Reshaping a minibinder for an exportin-2-like protein

The starting design is a helical minibinder of 76 residues, and its target is an exportin-2-like protein from the Pentapetalae, a group of flowering plants. The target sequence may cover just one domain. All structures and binding effects here are computed estimates that experiments would have to confirm.

Target sequence: MNWKHKDCAIYLVVSLSTKKAGTSNVSTDLVDVQSFFQSVIVPELQSSDVNGYPMLKADALKFFTMFRSQISKHVALQYLPDLVRFLTAESNVVHSYAASCIEKLLKDEGGRARYSSADIAPIFPIYTTS

Starting binder: DFLELLLSLASDDQRRIVARAFIRFARRARRNPNAYDFYRRMGFSDEFIAFLRYLARNMDDEEIYDYLLRARRRRR

Predicted complex (target, then binder):
């Protein structure tokens, strides 16, 4: 798929989605969020080229941030090392969205930690041993 | 606090990336006071912005780097 078509699709889903009043819940009729995340967003988050297609990367990060509560808690956590990698991006937009995504992923609506050290430890030791 | 948890469990390389990201944000804030308004518009919490302001006002780049990397060691 052409990167411009992919970027357009992500942008439309993010832009046309609505947030339920008084909650962090977001809904959209455009896509199945979990399926769209796995097929469209994950490949961009797993890209080793953090500087390639910065608009596409930024839109993928915005999607993950917006729909984080609709992605399985432990599945979403697996991408935390990828978010940290995107902090090295030359694009200030990608860098800033990556940092914002990390903060929101790790906090719930009340500002409390969303994950315990037991949730996170398996993810980081696996990556650090490679 | 999520930052302390993240830094305590991240690899050495990941911790350095996070520390350098804070230095990058602090540098922008020192050069342009309007940067804090931009950070709020990007969605950062007031807690994060207050911490970033503290770092930018009270520490140079090397001090920020050492502060963030040493915070993890105290918990172990």
């Amino acid at each position: 798929m052409n990167w411009k078509h992919k970027d357009c699709a992500i942008y439309l889903v993010v832009s046309l989605s609505t947030k339920k009043a008084g909650t962090s819940n977001v809904s959209t009729d455009l896509v199945d969020v979990q399926s769209f995340f796995q097929s469209v967003i994950v490949p961009e988050l797993q890209s080793s080229d953090v500087n390639g297609y910065p608009m596409l990367k930024a839109d993928a990060l915005k999607f993950f941030t917006m729909f984080r509560s609709q992605i399985s808690k432990h599945v979403a956590l697996q991408y935390l090392p990828d978010l940290v990698r995107f902090l090295t991006a030359e694009s200030n937009v990608v860098h800033s969205y990556a940092a914002s995504c990390i903060e929101k992923l790790l906090k719930d609506e009340g500002g409390r930690a969303r994950y315990s050290s037991a949730d996170i430890a398996p993810i980081f030791p696996i990556y650090t041993t490679s | 606090d999520f930052l302390e948890l993240l830094l305590s469990l991240a690899s050495d390389d990941q911790r350095r990336i996070v520390a350098r990201a804070f230095i990058r944000f602090a540098r922008r804030a020192r050069r342009n006071p309007n940067a804090y308004d931009f950070y709020r518009r990007m969605g950062f919490s007031d807690e994060f912005i207050a911490f970033l302001r503290y770092l930018a006002r009270n520490m140079d780049d090397e001090e920020i780097y050492d502060y963030l990397l040493r915070a993890r060691r105290r918990r172990r």

The binder lies across a mostly helical face of the target. Its first helix sets F2 against the target's E103, L106 and K107, L5 and L9 against S117 and I120, and L6 against L80. On its second helix, Q14, I17 and A21 cover the target's V84, L87 and T88. Further along, binder R24 hydrogen bonds to target N92 and the backbone of A89 and E90, while binder F25 rests on H95, S96 and A99. The binder's M42 ends the third helix beside target S96 and Y97, and the loop that follows, G43 to S45, runs past the target's A99, S100, E103 and K104.

Each mutant is made from the parent, meaning the best design so far, and compared with it. Mutations are always in the binder.

1. With L6E, I17M and R24Q, the binder is predicted to be looser than the parent. No reliable pose emerges, so the explanation has to come from the old contacts. Glutamate puts a charge where leucine met the target's L80, methionine is a more flexible cover for V84 and L87, and glutamine may be too short for arginine's hydrogen bonds. Any of these could contribute, and the parent stays.

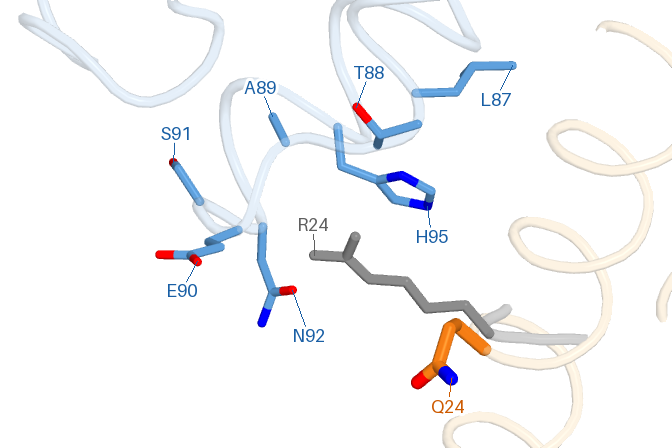
R24Q overlaid on the parent's pose near target A89, E90, N92 and H95, with the old side chain in gray, the new one in orange and target residues in blue. In every panel, a dashed line is a polar contact in that particular model; a bond that most other predictions lack is treated as absent in the text.

2. Here's what R24W, F44Q and E47Y do: they lower predicted affinity. Again the model cannot place the binder with confidence. Tryptophan cannot copy arginine's spread of hydrogen bonds, and glutamine takes away the ring that lay on the target's A99 and S100. Binder E47 had no steady contact to lose.

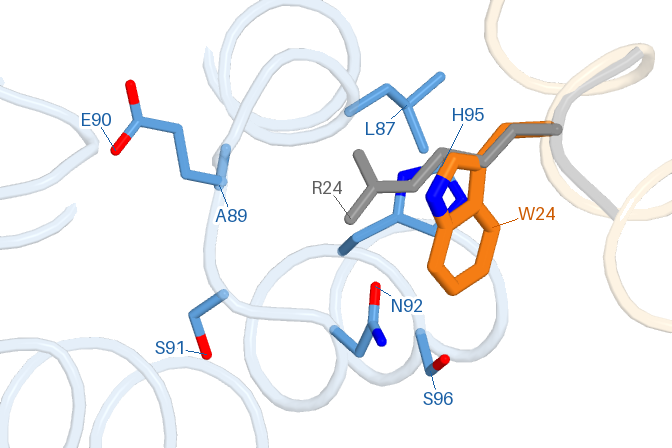
R24W overlaid on the parent's pose beside target E90, N92 and H95.

3. If L6H, I17L and R24Y are built in, the target is expected to find the binder much the same partner. This mutant changes the same positions as the first and also lacks a trustworthy pose. Leucine keeps position 17 hydrophobic, but the contacts cannot explain the tie. It does caution against calling R24 indispensable. The parent is kept.

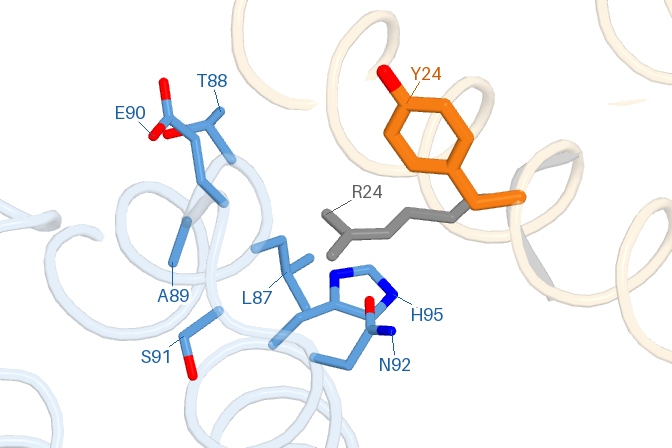
R24Y overlaid on the parent's pose near target A89, E90, N92 and H95.

4. In terms of predicted binding, M42V makes the binder far superior to the parent. Valine keeps methionine's packing on the target's S96 and Y97, along with the backbone hydrogen bond to S100. The gains appear nearby: binder F38 and F44 now reach target S96, and binder F48 reaches A99. The shorter side chain probably lets these rings settle closer to the target helix. This mutant becomes the parent.

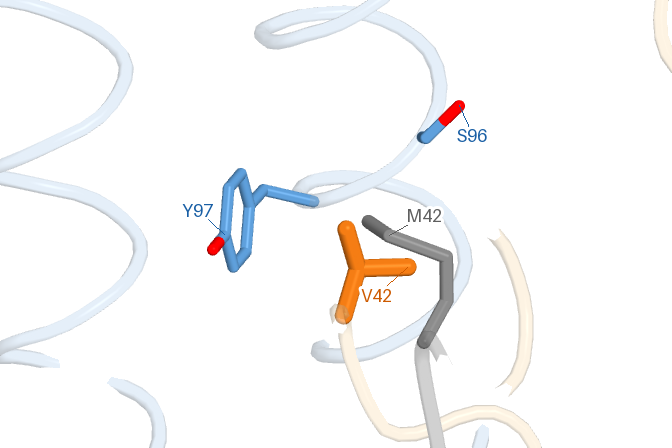
M42V beside target S96 and Y97.

5. With L9G, A21D and F25V, the binder is modelled as far looser than the parent, and it has no dependable pose. Glycine removes the side chain that touched target I120 and tends to weaken a helix. Aspartate brings a charge up against target L87, while valine offers much less surface to H95, S96 and A99. Their separate effects cannot be told apart.

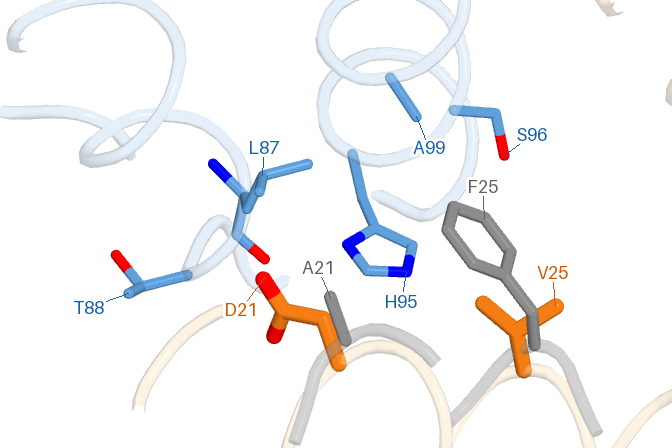
F25V and A21D overlaid on the parent's pose near target L87, H95, S96 and A99.

6. The mutations S11V, F38N and F44R lower predicted affinity sharply, leaving the docking uncertain. Binder S11 made no lasting contact, but F38 lay on the target's V93 and S96, and F44 on S96, A99 and S100. Swapping both rings for polar groups plausibly dismantles the packing around those small side chains.

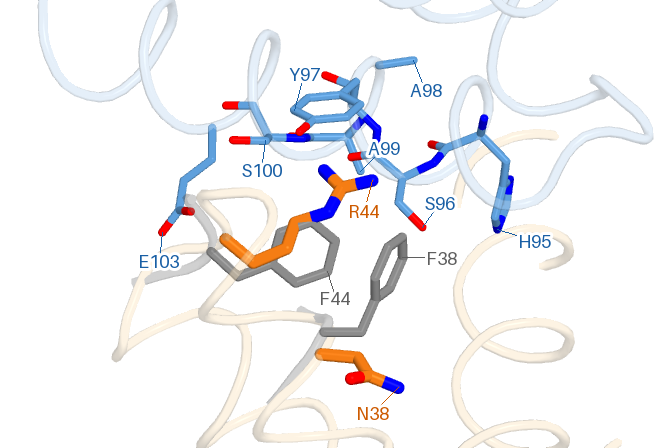
F44R and F38N overlaid on the parent's pose near target S96, A99 and S100.

7. Given F48L, the binder is expected to be a much looser partner for the target. The phenylalanine rested against target A99 and E103. The leucine instead meets target L16 and L30, because the binder docks in a different way. Hydrophobicity alone seems insufficient here, perhaps because the ring's reach helps support the original interface.

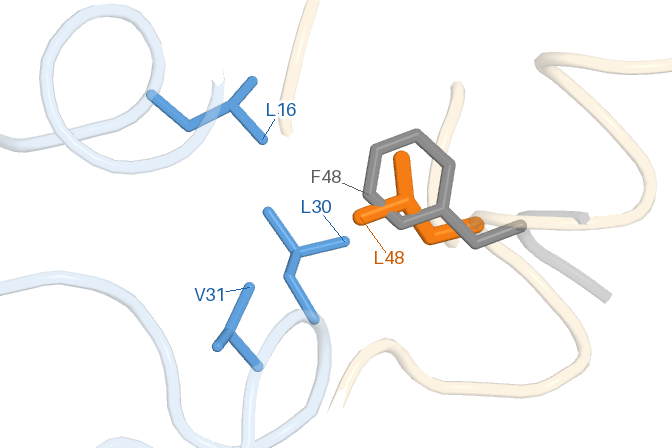
F48L near target L16, L30 and V31, with the parent laid onto the mutant's pose.

8. For binding the target, R15F, F44Y and S45A are predicted to be far inferior to the parent's residues. No convincing pose is found. Alanine lacks the hydroxyl with which binder S45 bonded to target E103 and K107, and tyrosine adds a hydroxyl where F44 fitted against S96, A99 and S100. Either could upset the loop. Binder R15 had no steady hold on the target.

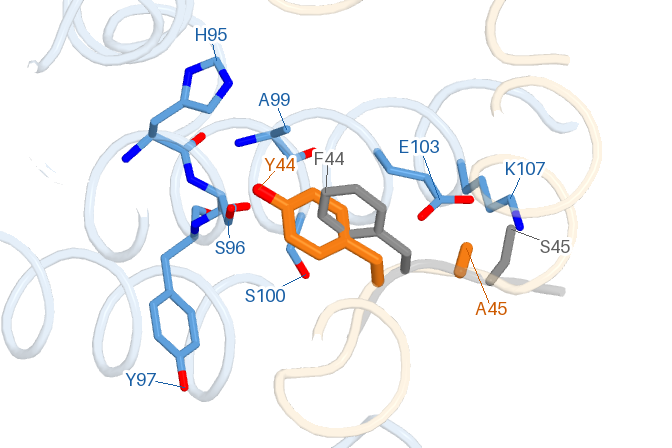
F44Y and S45A overlaid on the parent's pose near target S96, S100, E103 and K107.

9. With S8L, R24M and S45D, the binder comes out far looser in the prediction, with no settled pose. Binder S8 had no regular contact. Methionine cannot donate arginine's hydrogen bonds to the target's A89, E90 and N92, and aspartate at 45 would face the like charge of target E103. Both are reasonable suspects, though neither is isolated.

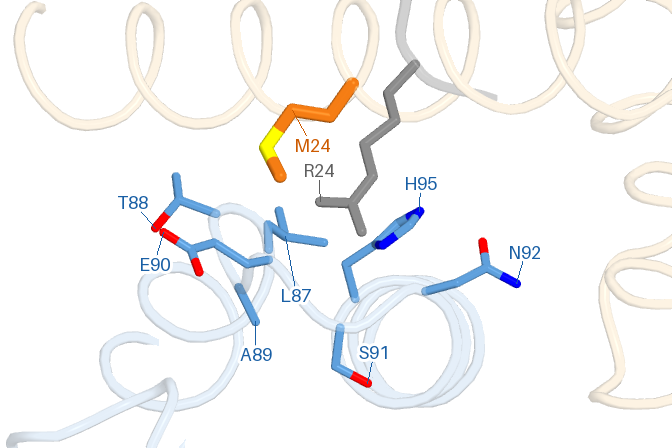
R24M near target A89, E90, N92 and H95.

10. Here's what F25H does: it greatly lowers computed affinity, and the binder can no longer be placed reliably. Histidine keeps a flat ring, but one that is smaller and more polar. The patch formed by the target's H95, S96 and A99 appears to prefer phenylalanine's broad, nonpolar face.

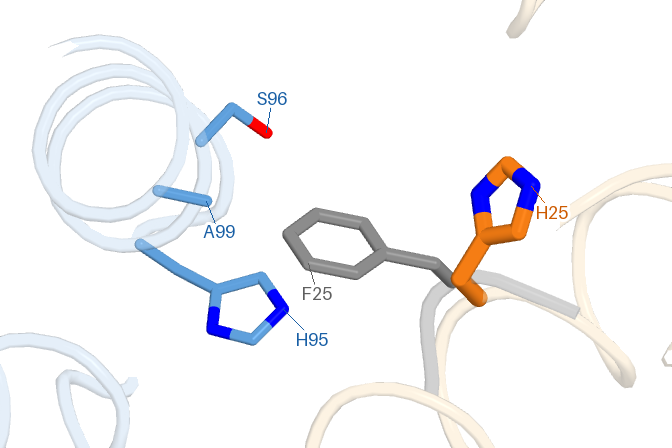
F25H overlaid on the parent's pose beside target H95, S96 and A99.

11. If S45K is introduced, the target is predicted to find the binder a looser partner. Serine bonded to target E103 and K107. Lysine might seem a match for the glutamate, but the binder docks differently, with K45 against target D29 through D32 and a backbone hydrogen bond to L30. The original site probably suits a short hydroxyl group that can serve both charges.

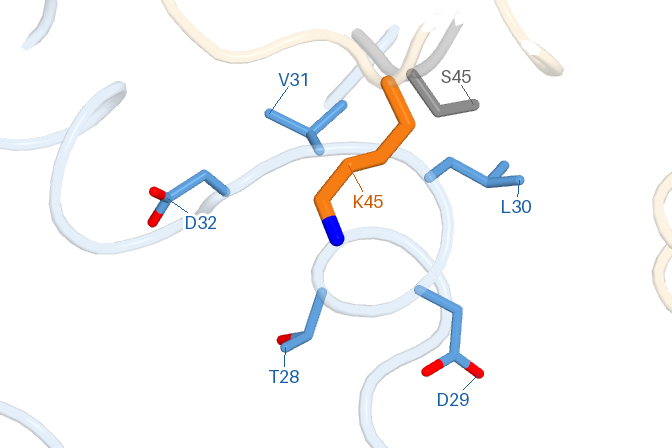
S45K near target D29, L30, V31 and D32, with the parent laid onto the mutant's pose.

12. In terms of predicted binding, R72K leaves the binder on par with the parent. Neither side chain makes steady contact with the target from this spot on the fifth helix, and the positive charge is preserved. The mutation is not carried forward.

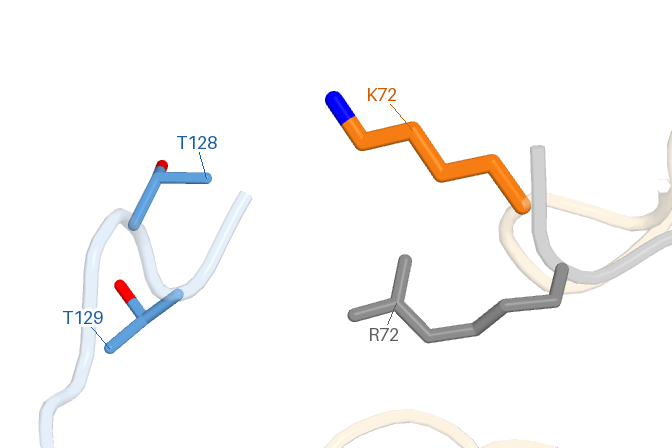
R72K with target T128 and T129.

13. With F25Q, the binder is computed to be far looser than the parent. It takes up another pose, in which the glutamine touches target C8 and L12 instead of H95, S96 and A99. As with histidine, a polar replacement seems unable to do the phenyl ring's packing job.

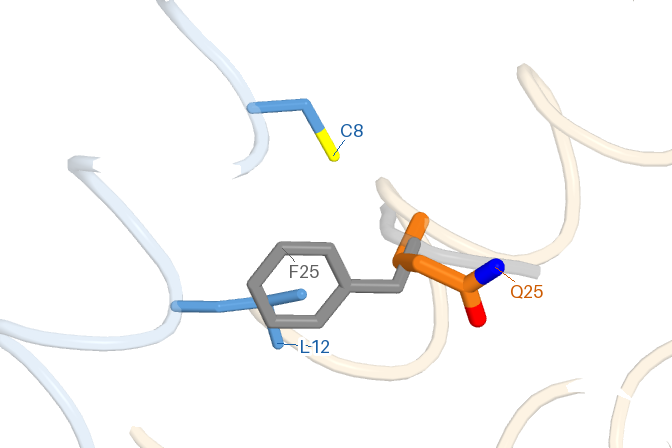
F25Q near target C8 and L12, with the parent laid onto the mutant's pose.

14. The mutation F44I lowers predicted affinity. Phenylalanine spanned the target's S96, A99 and S100, whereas isoleucine reaches only S100. Binder G43 gains a backbone hydrogen bond to S100, but binder F2 loses target I102 and F48 loses A99. The ring's shape thus seems to matter both for its own contacts and for seating other residues.

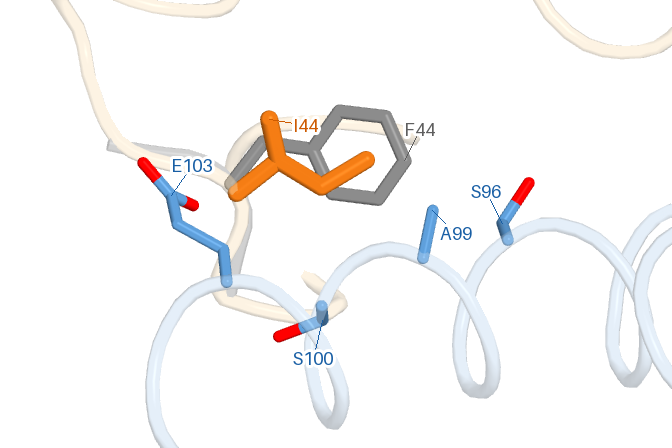
F44I near target S96, A99, S100 and E103, with the parent laid onto the mutant's pose.

15. If F2W, L5D and F38Y go in together, the target is expected to find the binder a tighter partner. The pose shifts. In the parent, F2 touches target I102 and E103, and tryptophan extends that coverage to L106 and K107. Aspartate gives up L5's packing on target L106 and only grazes A113, while Y38 keeps target S96 but loses V93. The larger ring at position 2 is an appealing explanation, but no mutant tests it alone. All three mutations pass into the new parent.

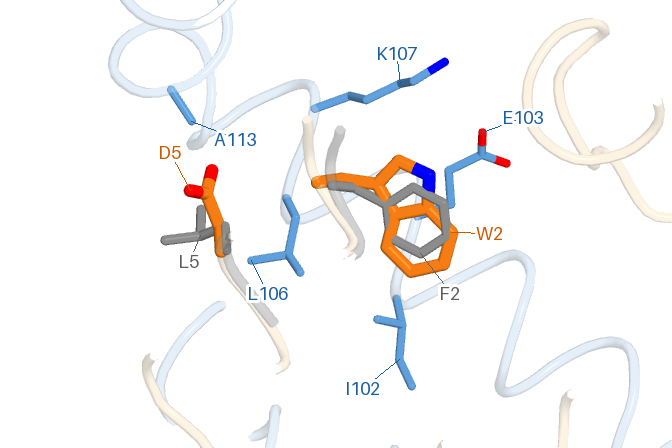
F2W and L5D near target I102, L106, K107 and A113, with the previous parent laid onto the mutant's pose.

16. As a binder of this target, the mutant with E4S, F25L and A71R is predicted to be far inferior to the parent. Serine loses E4's contact with target F124, and leucine keeps H95 but misses S96 and A99. Position 71 has no steady contact either way. In the shifted pose, binder L6 trades target L80 and I102 for F124, W2 loses I102, and R24 gains a hydrogen bond to the backbone of S91. The result fits a need for phenylalanine at 25, though the other mutations may share the blame.

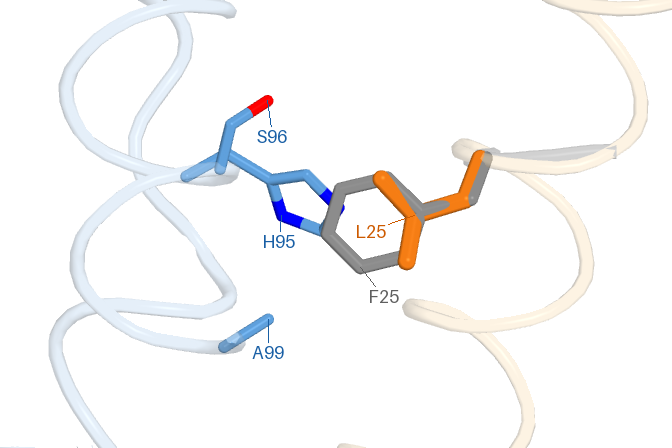
F25L beside target H95, S96 and A99, with the parent laid onto the mutant's pose.

17. With I17E, the binder is predicted to be far looser, and no credible pose remains. Isoleucine covered the target's V84, L87 and T88. Burying a carboxylate on this largely nonpolar patch would strip it of water and offer little in return, which probably accounts for the loss.

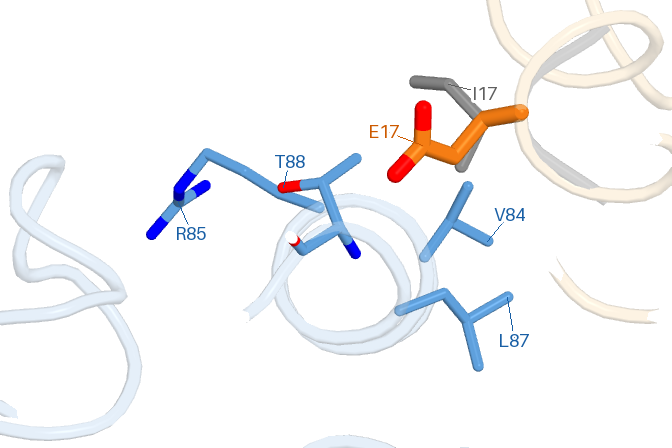
I17E overlaid on the parent's pose near target V84, R85, L87 and T88.

18. Here's what E4W, R28I and A71R do: they cut modelled affinity steeply. Despite its size, tryptophan fails to keep E4's contact with target F124. Isoleucine only brushes target N92, where R28 had packed, and position 71 still has no steady contact. The pose shifts, with binder L6 losing target I102 and F48 losing A99, so the damage seems to spread beyond the mutated sites.

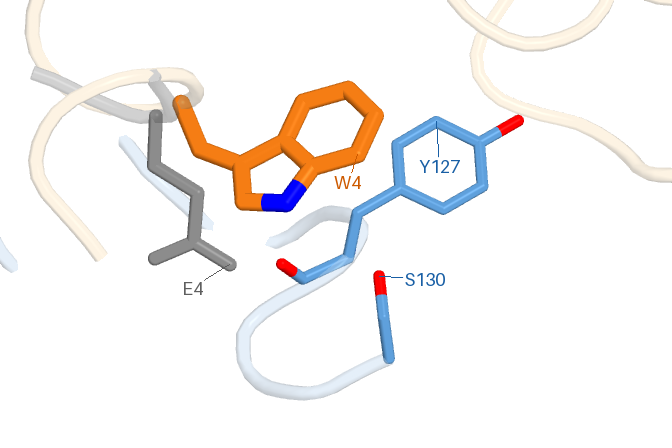
E4W with target Y127 and S130, with the parent laid onto the mutant's pose.

19. If E4Y, L6F and F48L are engineered in, the target is predicted to find the binder a far looser partner. Tyrosine loses target F124. Phenylalanine at 6 keeps L80 and L106 but exchanges I102 for V84, and binder W2 also loses I102 as the pose shifts. Leucine at 48 retains target E103 but not A99. Since F48L fared badly alone in an earlier parent, it likely contributes here.

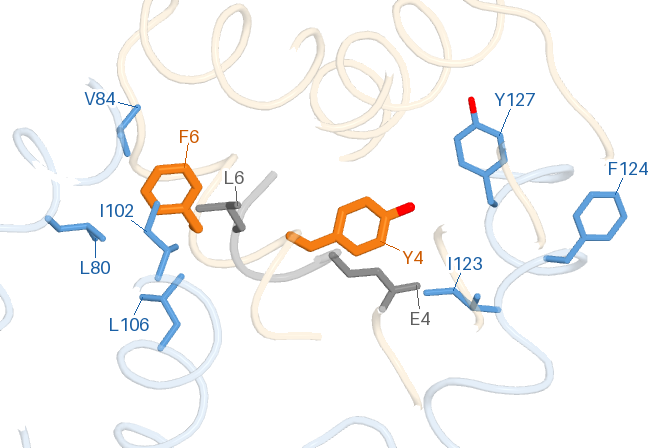
L6F and E4Y near target L80, V84, I102, L106 and F124.

The best design overall is mutant 15, which carries F2W, L5D, F38Y and M42V. It is predicted to bind far better than the starting design, and its interface is modelled with confidence.

Final binder: DWLEDLLSLASDDQRRIVARAFIRFARRARRNPNAYDYYRRVGFSDEFIAFLRYLARNMDDEEIYDYLLRARRRRR

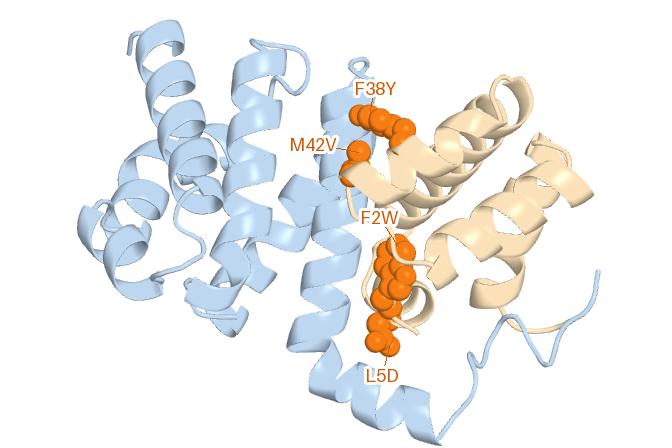
The final complex, with the target in pale blue, the binder in pale orange and the side chains that differ from the start as orange spheres.

What this target wants, according to the predictions, is close nonpolar packing around its S96, A99 and S100. They favor phenylalanine at binder positions 25, 44 and 48, with a compact valine at 42. They also favor a hydrophobic residue at 17 against target V84 and L87, and serine at 45 to bond with target E103 and K107. Each of these preferences has support from a single mutation.

The evidence is softer elsewhere. The favored design has W2 and L6 around target I102 and L106, a small A21 against L87, and Y38 on S96. Its polar contacts include R24 bonding to the target's A89 to N92 stretch and a salt bridge from E47 to target K107. Binder E4 and R28 rest on target F124 and N92, but were changed only alongside other residues. The predictions argue most clearly against shrinking the rings at 25, 44 and 48, making position 25 polar, placing a negative charge at 17, or replacing the serine at 45 with a long, charged side chain.